# Editing an antibody Fv against the UPF0434 protein IP84_16535

The target was IP84_16535, a UPF0434 protein from Pseudomonadota, possibly represented here by a single domain. Its site combined hydrophobic strand, helix and loop residues with several charged side chains. All structures and binding effects were computed, and none was measured.

Target sequence: MTYFWSASVDPKLLDVLVCPVTKGKLVLDRDAAELISVQAKLAFPIRDGIPCMLVSEARSLDAHAPGPTDTPKE

Starting Fv: VH: EVQLVESGGGLVQPDGSLRLSCAVSGYSINDKSSMNWIRQTPGKGLEWVASVRYNGKTYYNPSVKGRITISRDGSKNTFYLQMNSLRAEDTAVYYCAKRRPIFPDSNFAVWGQGTLVTVSS VL: DIQLTQSPSSLSASVGDRVTITCRASKSIIEFVTDLLNWYQQKPGRAPKLLIYAADFLNSGVPSRFSGSGSGTHFTLTISSLQPEDFATYYCQQSLDYPYTFGQGTKVEIK

Folding the sequences together gives this model.
């Protein structure tokens, strides 16, 4: 057990958790506390162990702007 | 583009010490990703050695714990691996590696060229 | 520690062949929705190169003939049509728990 949300999230909810835009598989970014839709180029935040699957809340992964990483503060 | 360059390898006697450096270019090491050291013995596979996370916490393979220390110097954009009490089994090519700045953590997308450490009497 | 066992340890194949390499984990390596399994290619004298992350996501710039599949404890890397530049050693690697671990490697040789 290495992340703060693993104990409180219903396992059955995890089975259906997909990108709201593409319906595709998501990739967990543990350090950023985000779920990444690689196809949509969106990062959905996880706040207090709860995924926020709203496109309006997602961070764009467009790599056109070089600069600092989009990682959460400690 | 992010680049990693290792240095400090060489020949060292058993029970000796060596400090490896990993110079980072293309962005600040104050970003929120971890830095890792991985080694490869000649003719054998890859072994993860140590990590330092962005919050300063360090993690070590049990095989090297107590003899090896990972650290960073943000003013020099450099990470270090201090190796003490070296043994023949520590002979390897040492790589530093990290994820890409804007992609998911927990993979090693960026690697240095490696630096050879040889421990022999 | 999580052990990764690759099969086969080595293989020989012709250009154009379909090549499949397997990696078995000693315990499930899923966290949340993600299998924390990566694949690397390494050529002699070079650092490893990331091919596949999170079991089945192709790293940018990697040819589409490479693909990953599997979940939990059983994973595969497939090269759909082997090319001369694919002559290398391939490693799987898990990032679920420290110590991070690698498979022992699979050497792919061209006949």
């Amino acid at each position: 057990m290495t992340y703060f949300w693993s104990a409180s999230v219903d396992p059955k909810l995890l089975d259906v958790l997909v990108c709201p835009v593409t319906k595709g598989k998501l990739v967990l970014d543990r350090d950023a506390a985000e779920l990444i839709s690689v196809q949509a180029k969106l990062a959905f935040p996880i706040r207090d162990g709860i995924p926020c699957m709203l496109v309006s809340e997602a961070r764009s992964l467009d790599a056109h702007a070089p600069g600092p990483t989009d990682t959460p503060k400690e | 583009e992010v680049q990693l360059v290792e240095s400090g390898g060489g020949l060292v006697q058993p029970d000796g010490s060596l400090r490896l450096s990993c110079a980072v270019s293309g962005y600040s090491i104050n970003d929120k990703s971890s830095m890792n050291w991985i080694r490869q013995t000649p003719g054998k596979g890859l072994e993860w050695v140590a990590s330092v996370r962005y919050n300063g916490k360090t993690y070590y393979n049990p095989s090297v714990k107590g003899r090896i220390t990972i650290s960073r110097d943000g003013s020099k954009n450099t990470f270090y691996l201090q190796m003490n009490s070296l043994r023949a089994e520590d002979t390897a090519v040492y790589y530093c590696a990290k994820r890409r700045p804007i992609f998911p953590d927990s993979n090693f997308a960026v690697w240095g060229q490696g630096t050879l450490v040889t421990v022999s009497s | 520690d999580i052990q990764l066992t690759q099969s086969p340890s080595s293989l020989s194949a012709s250009v154009g062949d379909r090549v499949t390499i397997t990696c078995r984990a000693s315990k499930s390596i899923i966290e949340f929705v993600t299998d924390l399994l990566n694949w690397y290619q390494q050529k002699p004298g070079r650092a490893p190169k990331l091919l596949i992350y999170a079991a089945d996501f192709l790293n940018s710039g990697v040819p589409s003939r490479f693909s990953g599949s599997g979940s939990g404890t059983h994973f595969t890397l497939t090269i759909s049509s082997l090319q001369p530049e694919d002559f290398a050693t391939y490693y799987c690697q898990q990032s679920l728990d420290y110590p991070y671990t690698f498979g022992q490697g699979t050497k792919v040789e061209i006949k």

Numbering runs sequentially along each chain. Binder residues are marked VH or VL, and unmarked residues belong to the target. Initially, VL CDR-L1 lay against Leu14, Leu17 and Leu28, while CDR-L2 covered Lys25, Val27 and Val38. Each trial was compared with the working design, the best obtained up to that point.

## Trial 1: VH p.Asn55Asp + VL p.Val33Gly

VH Asn55 in CDR-H2 had no stable target contact, whereas VL Val33 in CDR-L1 rested on Leu14, Leu17 and Leu26. Following these edits, the binder was predicted to bind less tightly, and both were discarded. The variant could not be placed reliably, but glycine probably left those leucines uncovered and loosened the loop.

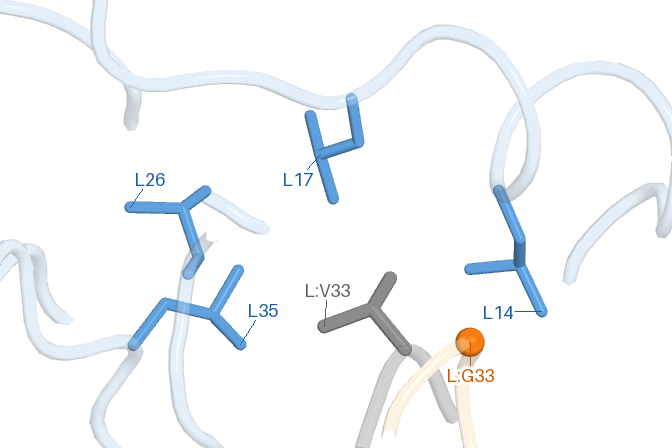
VL p.Val33Gly near target Leu14, Leu17 and Leu26, with the old side chain gray, the new one orange and target residues blue. These views use one predicted model apiece and draw its polar contacts as dashes; a bond that most other predictions lack is treated as absent in the text.

## Trial 2: VH p.Asp31Glu + VL p.Thr34Ala

VH Asp31 in CDR-H1 lacked a steady partner. VL Thr34 in CDR-L1 lay against Leu28 and hydrogen-bonded to its backbone. The pair weakened predicted binding and was dropped. No dependable pose emerged, although alanine's lack of a hydroxyl to bond with the target strand was a plausible cause.

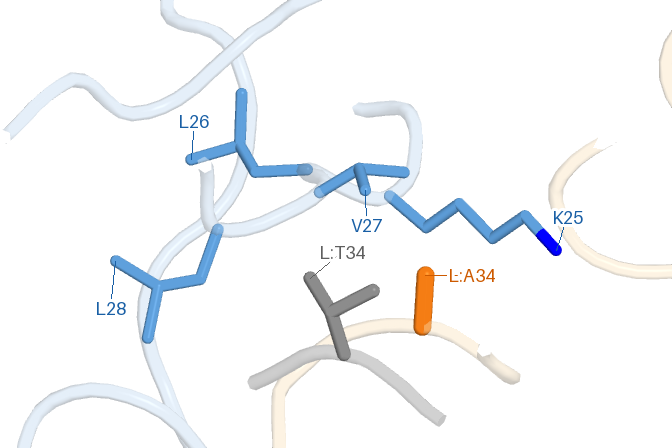
VL p.Thr34Ala beside target Leu26, Val27 and Leu28.

## Trial 3: VH p.Arg53Tyr + VH p.Tyr54His + VL p.Phe32Gln + VL p.Asp97Asn

VH Arg53 formed a salt bridge with Asp31, and VL Phe32 in CDR-L1 nestled among Leu14, Leu17, Leu28, Leu35 and Pro51. VH Tyr54 and VL Asp97 had no lasting contacts. The edited binder was expected to bind less readily and was set aside. Its placement was uncertain; losing the charge pair, putting a polar amide among leucines, or both could have been responsible.

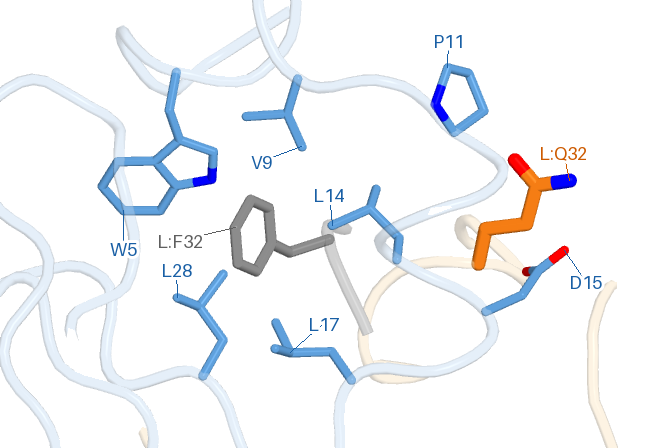
VL p.Phe32Gln with target Leu14, Leu17 and Leu28.

## Trial 4: VL p.Phe32Tyr + VL p.Thr34Ser

VL Phe32 occupied the leucine-rich pocket, and VL Thr34 held the Leu28 backbone. As a result of these edits, predicted affinity increased, and the variant became the working design.

In a shifted pose, VL Tyr32 kept Leu28, Leu35 and Pro51, exchanged Leu14 and Leu17 for Ile46 and Gly49, and hydrogen-bonded to the Gly49 backbone. VL Ser34 preserved the bond to Leu28 and also reached Val27. Tyrosine probably suited the pocket by adding a polar anchor to an aromatic ring, though neither edit was tested alone.

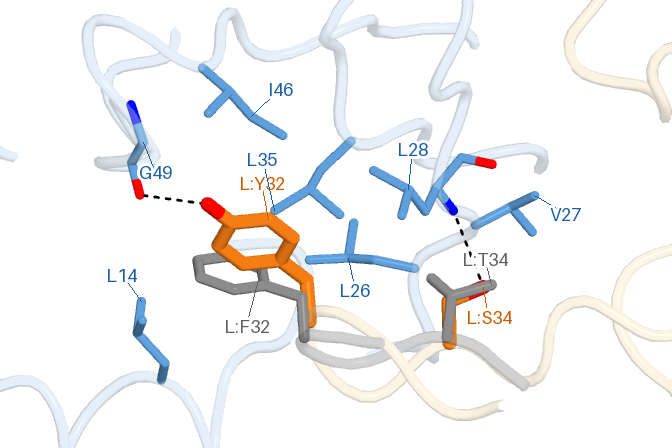
VL p.Phe32Tyr + VL p.Thr34Ser among target Val27, Leu28, Leu35, Ile46 and Gly49.

## Trial 5: VH p.Ile102Arg + VL p.Tyr32Asn + VL p.Ser34Met + VL p.Asp56Val

VH Ile102 in CDR-H3 touched Ala63, VL Tyr32 and VL Ser34 bonded to the target backbone, and VL Asp56 in CDR-L2 paired with Lys25. The prediction flagged a steep fall in affinity, and the set was rejected. With no trustworthy pose, the likeliest explanation was the combined removal of an aromatic ring, hydrogen-bonding hydroxyls and a salt bridge.

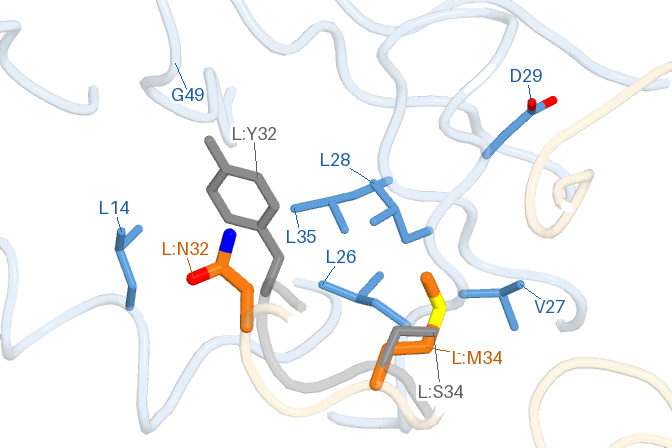
VL p.Tyr32Asn + VL p.Ser34Met near target Val27, Leu28, Leu35 and Gly49.

## Trial 6: VH p.Tyr27Leu + VH p.Tyr54Ala + VL p.Tyr32Arg + VL p.Leu36Asn

VH Tyr27 had no regular partner, VH Tyr54 now leaned on Asp31, and VL Tyr32 and VL Leu36 both contacted Leu28. After these edits, the binder was predicted to bind far less tightly, so none was kept. The complex could not be modelled with confidence, but charged and polar groups probably fitted poorly around the hydrophobic Leu28.

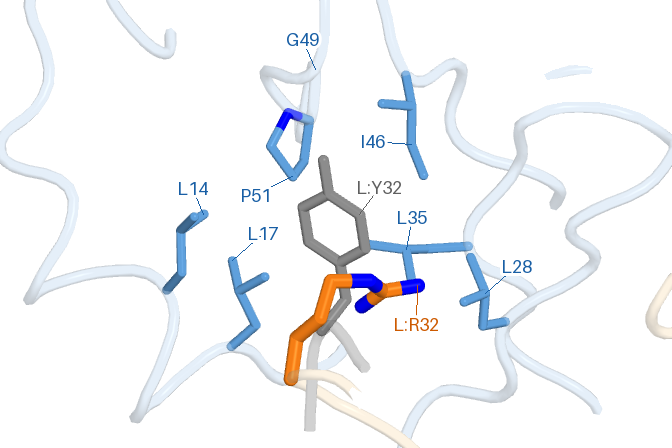
VL p.Tyr32Arg with target Leu28, Leu35, Ile46 and Pro51.

## Trial 7: VH p.Tyr27Arg + VH p.Lys32Gly + VH p.Ser34Gly + VL p.Ala54Glu

In CDR-H1, VH Tyr27 had no stable contact, VH Lys32 grazed Thr69, Asp70 and Thr71, and VH Ser34 hydrogen-bonded to Asp31. VL Ala54 sat against Val27. The combination greatly weakened computed binding and was abandoned. No clear pose was found. The glycines may have loosened CDR-H1 and cost the bond to Asp31, while glutamate would have pressed a charge against valine.

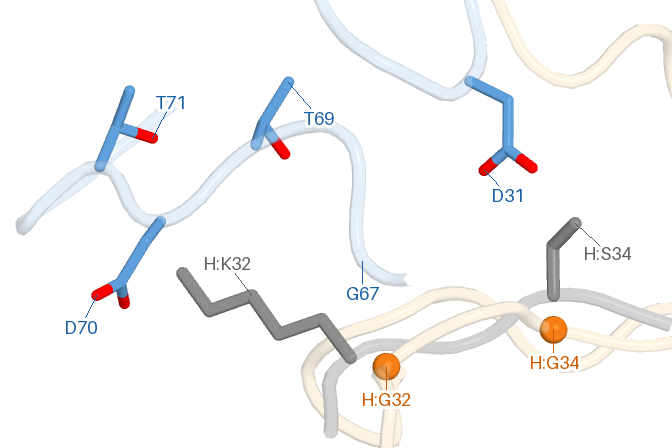
VH p.Lys32Gly + VH p.Ser34Gly near target Asp31, Thr69, Asp70 and Thr71.

## Trial 8: VH p.Pro101Val + VH p.Ile102Met + VL p.Ala54Leu + VL p.Ser95Asp

VH Pro101 lacked a steady contact, VH Ile102 met Ala63, VL Ala54 met Val27, and VL Ser95 in CDR-L3 made a backbone hydrogen bond to Arg30. This variant was expected to bind much less readily and was not retained. Its pose was unresolved, leaving crowding at Val27 or a reshaped CDR-H3 as conjectures.

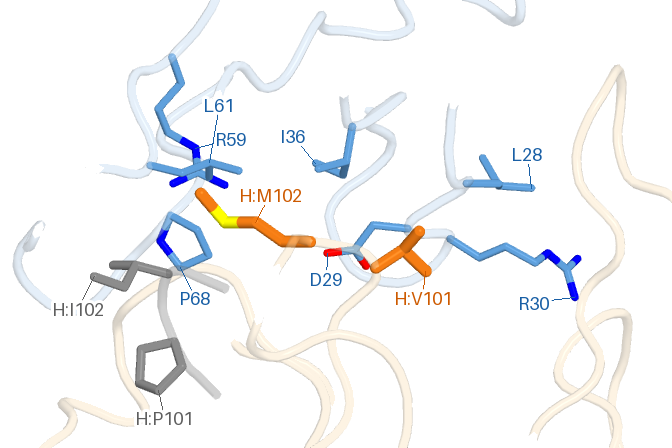
VH p.Pro101Val + VH p.Ile102Met near target Asp29, Ile36, Arg59 and Leu61.

## Trial 9: VH p.Asp31Leu + VH p.Ile102Val + VL p.Phe57Asn + VL p.Asp97Glu

VL Phe57 in CDR-L2 covered Lys25, Val27 and Val38. VH Ile102 touched Ala63, VL Asp97 brushed Arg30, and VH Asp31 had no firm partner. With these edits, predicted affinity decreased sharply, and the working design stood. No reliable structure resulted, but a small amide was probably a poor substitute for a ring spanning the valines.

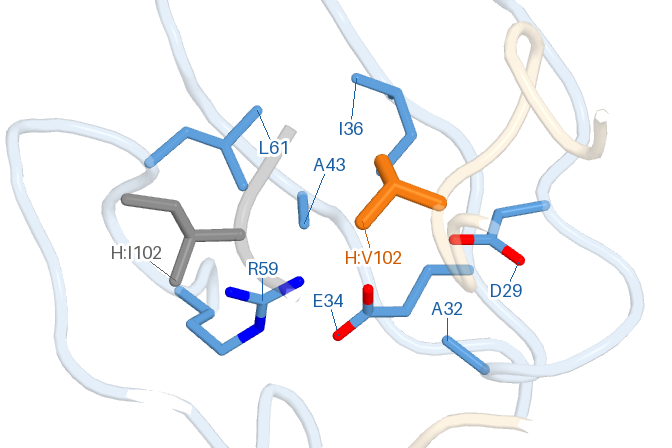
VH p.Ile102Val near target Asp29, Ile36, Arg59 and Leu61.

## Trial 10: VH p.Tyr54Thr + VL p.Tyr32Asn

VH Tyr54 lay against Asp31, and VL Tyr32 filled the pocket beside Gly49. The affinity prediction pointed steeply down, and both edits were discarded. The variant could not be positioned confidently. Asparagine was probably too short and polar for the pocket, although the VH edit may have contributed.

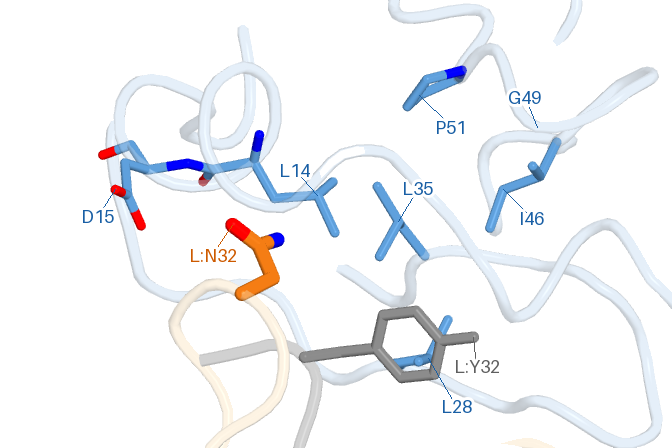
VL p.Tyr32Asn with target Leu28, Leu35, Ile46, Gly49 and Pro51.

## Trial 11: VH p.Ile102Phe + VH p.Pro104Ser + VH p.Phe108Arg + VL p.Leu96Tyr

In CDR-H3, VH Ile102 touched Ala63, VH Pro104 touched Ile36, and VH Phe108 had no stable contact. VL Leu96 made a backbone hydrogen bond to Arg30. Following these edits, the binder was predicted to bind more tightly, and all were carried forward.

The pose moved, bringing VH Phe102 against Val27, Asp29, Ile36 and Leu61, while VH Ser104 bonded backbone to backbone with Leu61. VL Tyr96 kept the Arg30 bond, and VH Arg108 found no partner. A larger hydrophobic face and a backbone NH, which proline lacks, may both have helped.

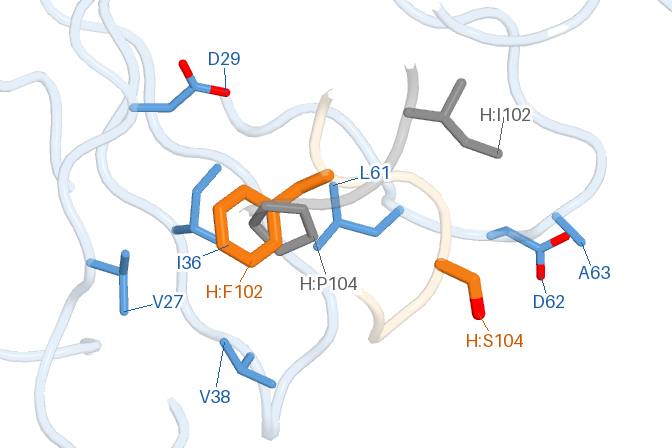
VH p.Ile102Phe + VH p.Pro104Ser with target Val27, Asp29, Ile36 and Leu61.

## Trial 12: VH p.Ile29Phe + VH p.Met35Val + VH p.Arg99Leu + VL p.Tyr100Arg

VH Ile29 and VH Met35 had no lasting contacts, VH Arg99 skimmed Asp70, and VL Tyr100 in CDR-L3 skimmed Arg30. The set improved predicted binding and gave the new working design.

VL Arg100 formed a salt bridge with Asp31, and as the pose shifted, VH Lys32 paired with Glu34, despite approaching the like-charged Arg59. VH Phe29 only grazed Asp70, and VH Val35 and VH Leu99 made no steady contact. Better charge matching with the acidic residues probably contributed, though no edit was isolated.

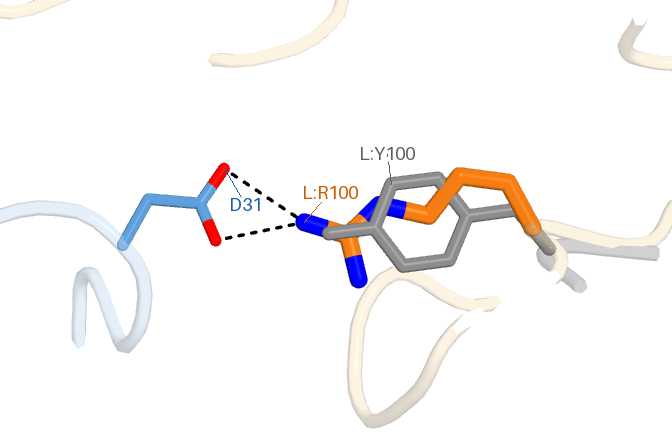
VL p.Tyr100Arg beside target Asp31.

## Trial 13: VH p.Asn30Phe + VH p.Ser34Asn + VH p.Tyr54Arg + VH p.Arg100Gly

VH Asn30 brushed Arg59, VH Ser34 bonded to Asp31, and VH Tyr54 now rested on Ala32. VH Arg100 in CDR-H3 formed a salt bridge with Asp29, close to Arg59. The edited binder was expected to bind far less readily and was rejected.

In an altered pose, VH Asn34 kept the Asp31 bond and VH Arg54 paired with Glu74, but VH Phe30 and VH Gly100 had no stable contacts. The bridges to Asp29 and Glu34 both disappeared, and a new one at the target's tail apparently did not compensate.

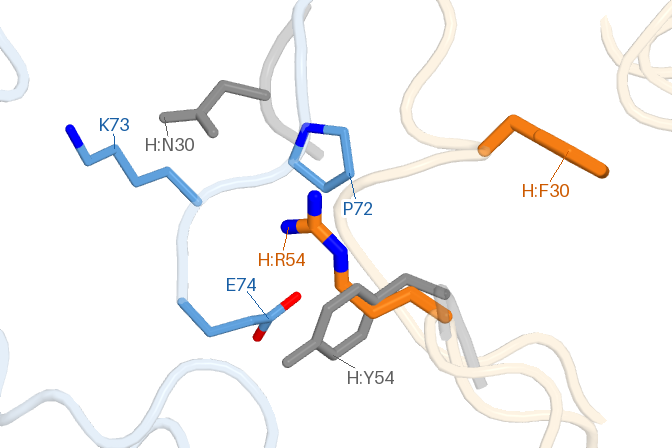
VH p.Asn30Phe + VH p.Tyr54Arg with target Pro72, Lys73 and Glu74.

## Trial 14: VL p.Tyr32Trp + VL p.Ser34Thr

VL Tyr32 filled its pocket, now including Leu17, and bonded to Gly49, while VL Ser34 contacted Val27 and Leu28. As a result of the edits, computed affinity decreased greatly, and neither was adopted.

VL Trp32 reached Val9 and Leu14 but lost Leu28 and the Gly49 hydrogen bond. VL Thr34 kept its backbone bond but gave up Val27, and VL Leu36 left Leu28. A larger ring without a hydroxyl probably fitted less well, although threonine's share was unknown.

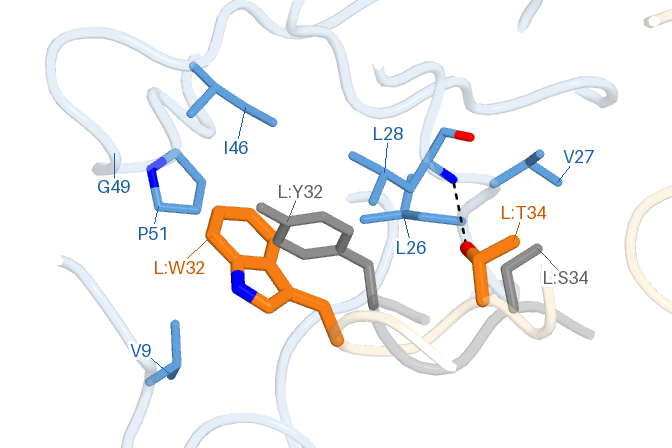
VL p.Tyr32Trp + VL p.Ser34Thr among target Val9, Val27, Leu28, Gly49 and Pro51.

## Trial 15: VH p.Asn30Arg + VH p.Phe102Arg + VL p.Tyr32Ser + VL p.Phe57Tyr

VH Asn30 lightly touched Arg59, and VH Phe102 no longer had a steady contact. VL Tyr32 occupied the pocket, and VL Phe57 covered Lys25, Val27 and Val38. The prediction marked affinity as far lower, and the edits were dropped.

The pose shifted, with VH Arg30 making a backbone hydrogen bond to Arg59, VH Arg102 unengaged and VL Tyr57 preserving the earlier contacts. VL Ser32 touched only Leu14 and Asp15, so the vacated pocket was the most plausible cause.

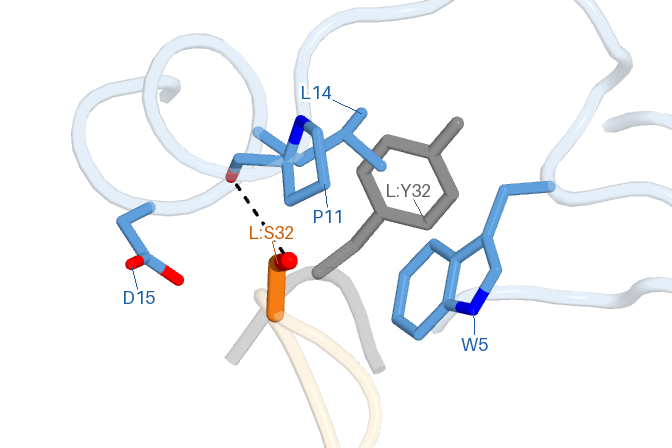
VL p.Tyr32Ser near target Trp5, Pro11, Leu14 and Asp15.

## The final design

The best design came from trial 12 and included the edits of trials 4 and 11. It was predicted to bind far better than the start, with moderate confidence in the modelled interface.

Final Fv: VH: EVQLVESGGGLVQPDGSLRLSCAVSGYSFNDKSSVNWIRQTPGKGLEWVASVRYNGKTYYNPSVKGRITISRDGSKNTFYLQMNSLRAEDTAVYYCAKLRPFFSDSNRAVWGQGTLVTVSS VL: DIQLTQSPSSLSASVGDRVTITCRASKSIIEYVSDLLNWYQQKPGRAPKLLIYAADFLNSGVPSRFSGSGSGTHFTLTISSLQPEDFATYYCQQSYDYPRTFGQGTKVEIK

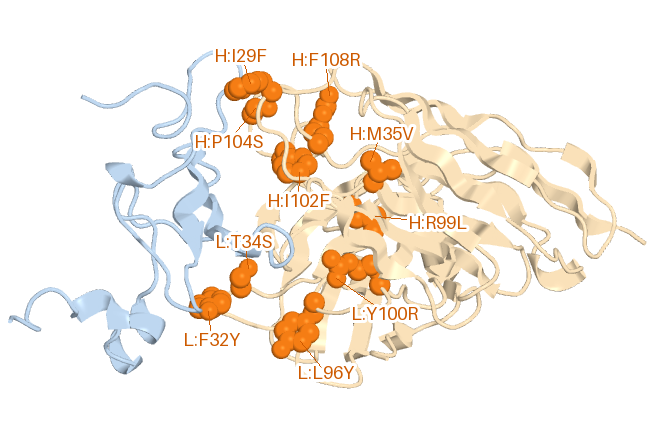
The final complex, with the target pale blue, the binder pale orange and side chains differing from the start as orange spheres.

## What the predictions favored

The predictions favored tyrosine at VL position 32, filling the pocket of Leu17, Leu28, Leu35, Ile46 and Pro51 and bonding to the Gly49 backbone. They also favored a small hydroxyl side chain, VL Ser34, against the Leu28 backbone. Hydrophobic cover came from VL Val33 on Leu14, VL Leu36 on Leu28, VL Tyr53, VL Ala54 and VL Phe57 around Val27, and VH Phe103 on Ile36, Val38 and Leu61.

Around this core, the favored design matched charges: VH Arg100 with Asp29, VL Arg100 with Asp31, VH Lys32 with Glu34, VL Glu31 with Arg30, and VL Asp56 with Lys25.

The predictions disfavored variants with small polar residues, glutamine, arginine or tryptophan at VL position 32, no hydroxyl at VL position 34, polar groups on the hydrophobic patches, or broken salt bridges. Because every trial combined edits, these preferences remained inferences about individual positions.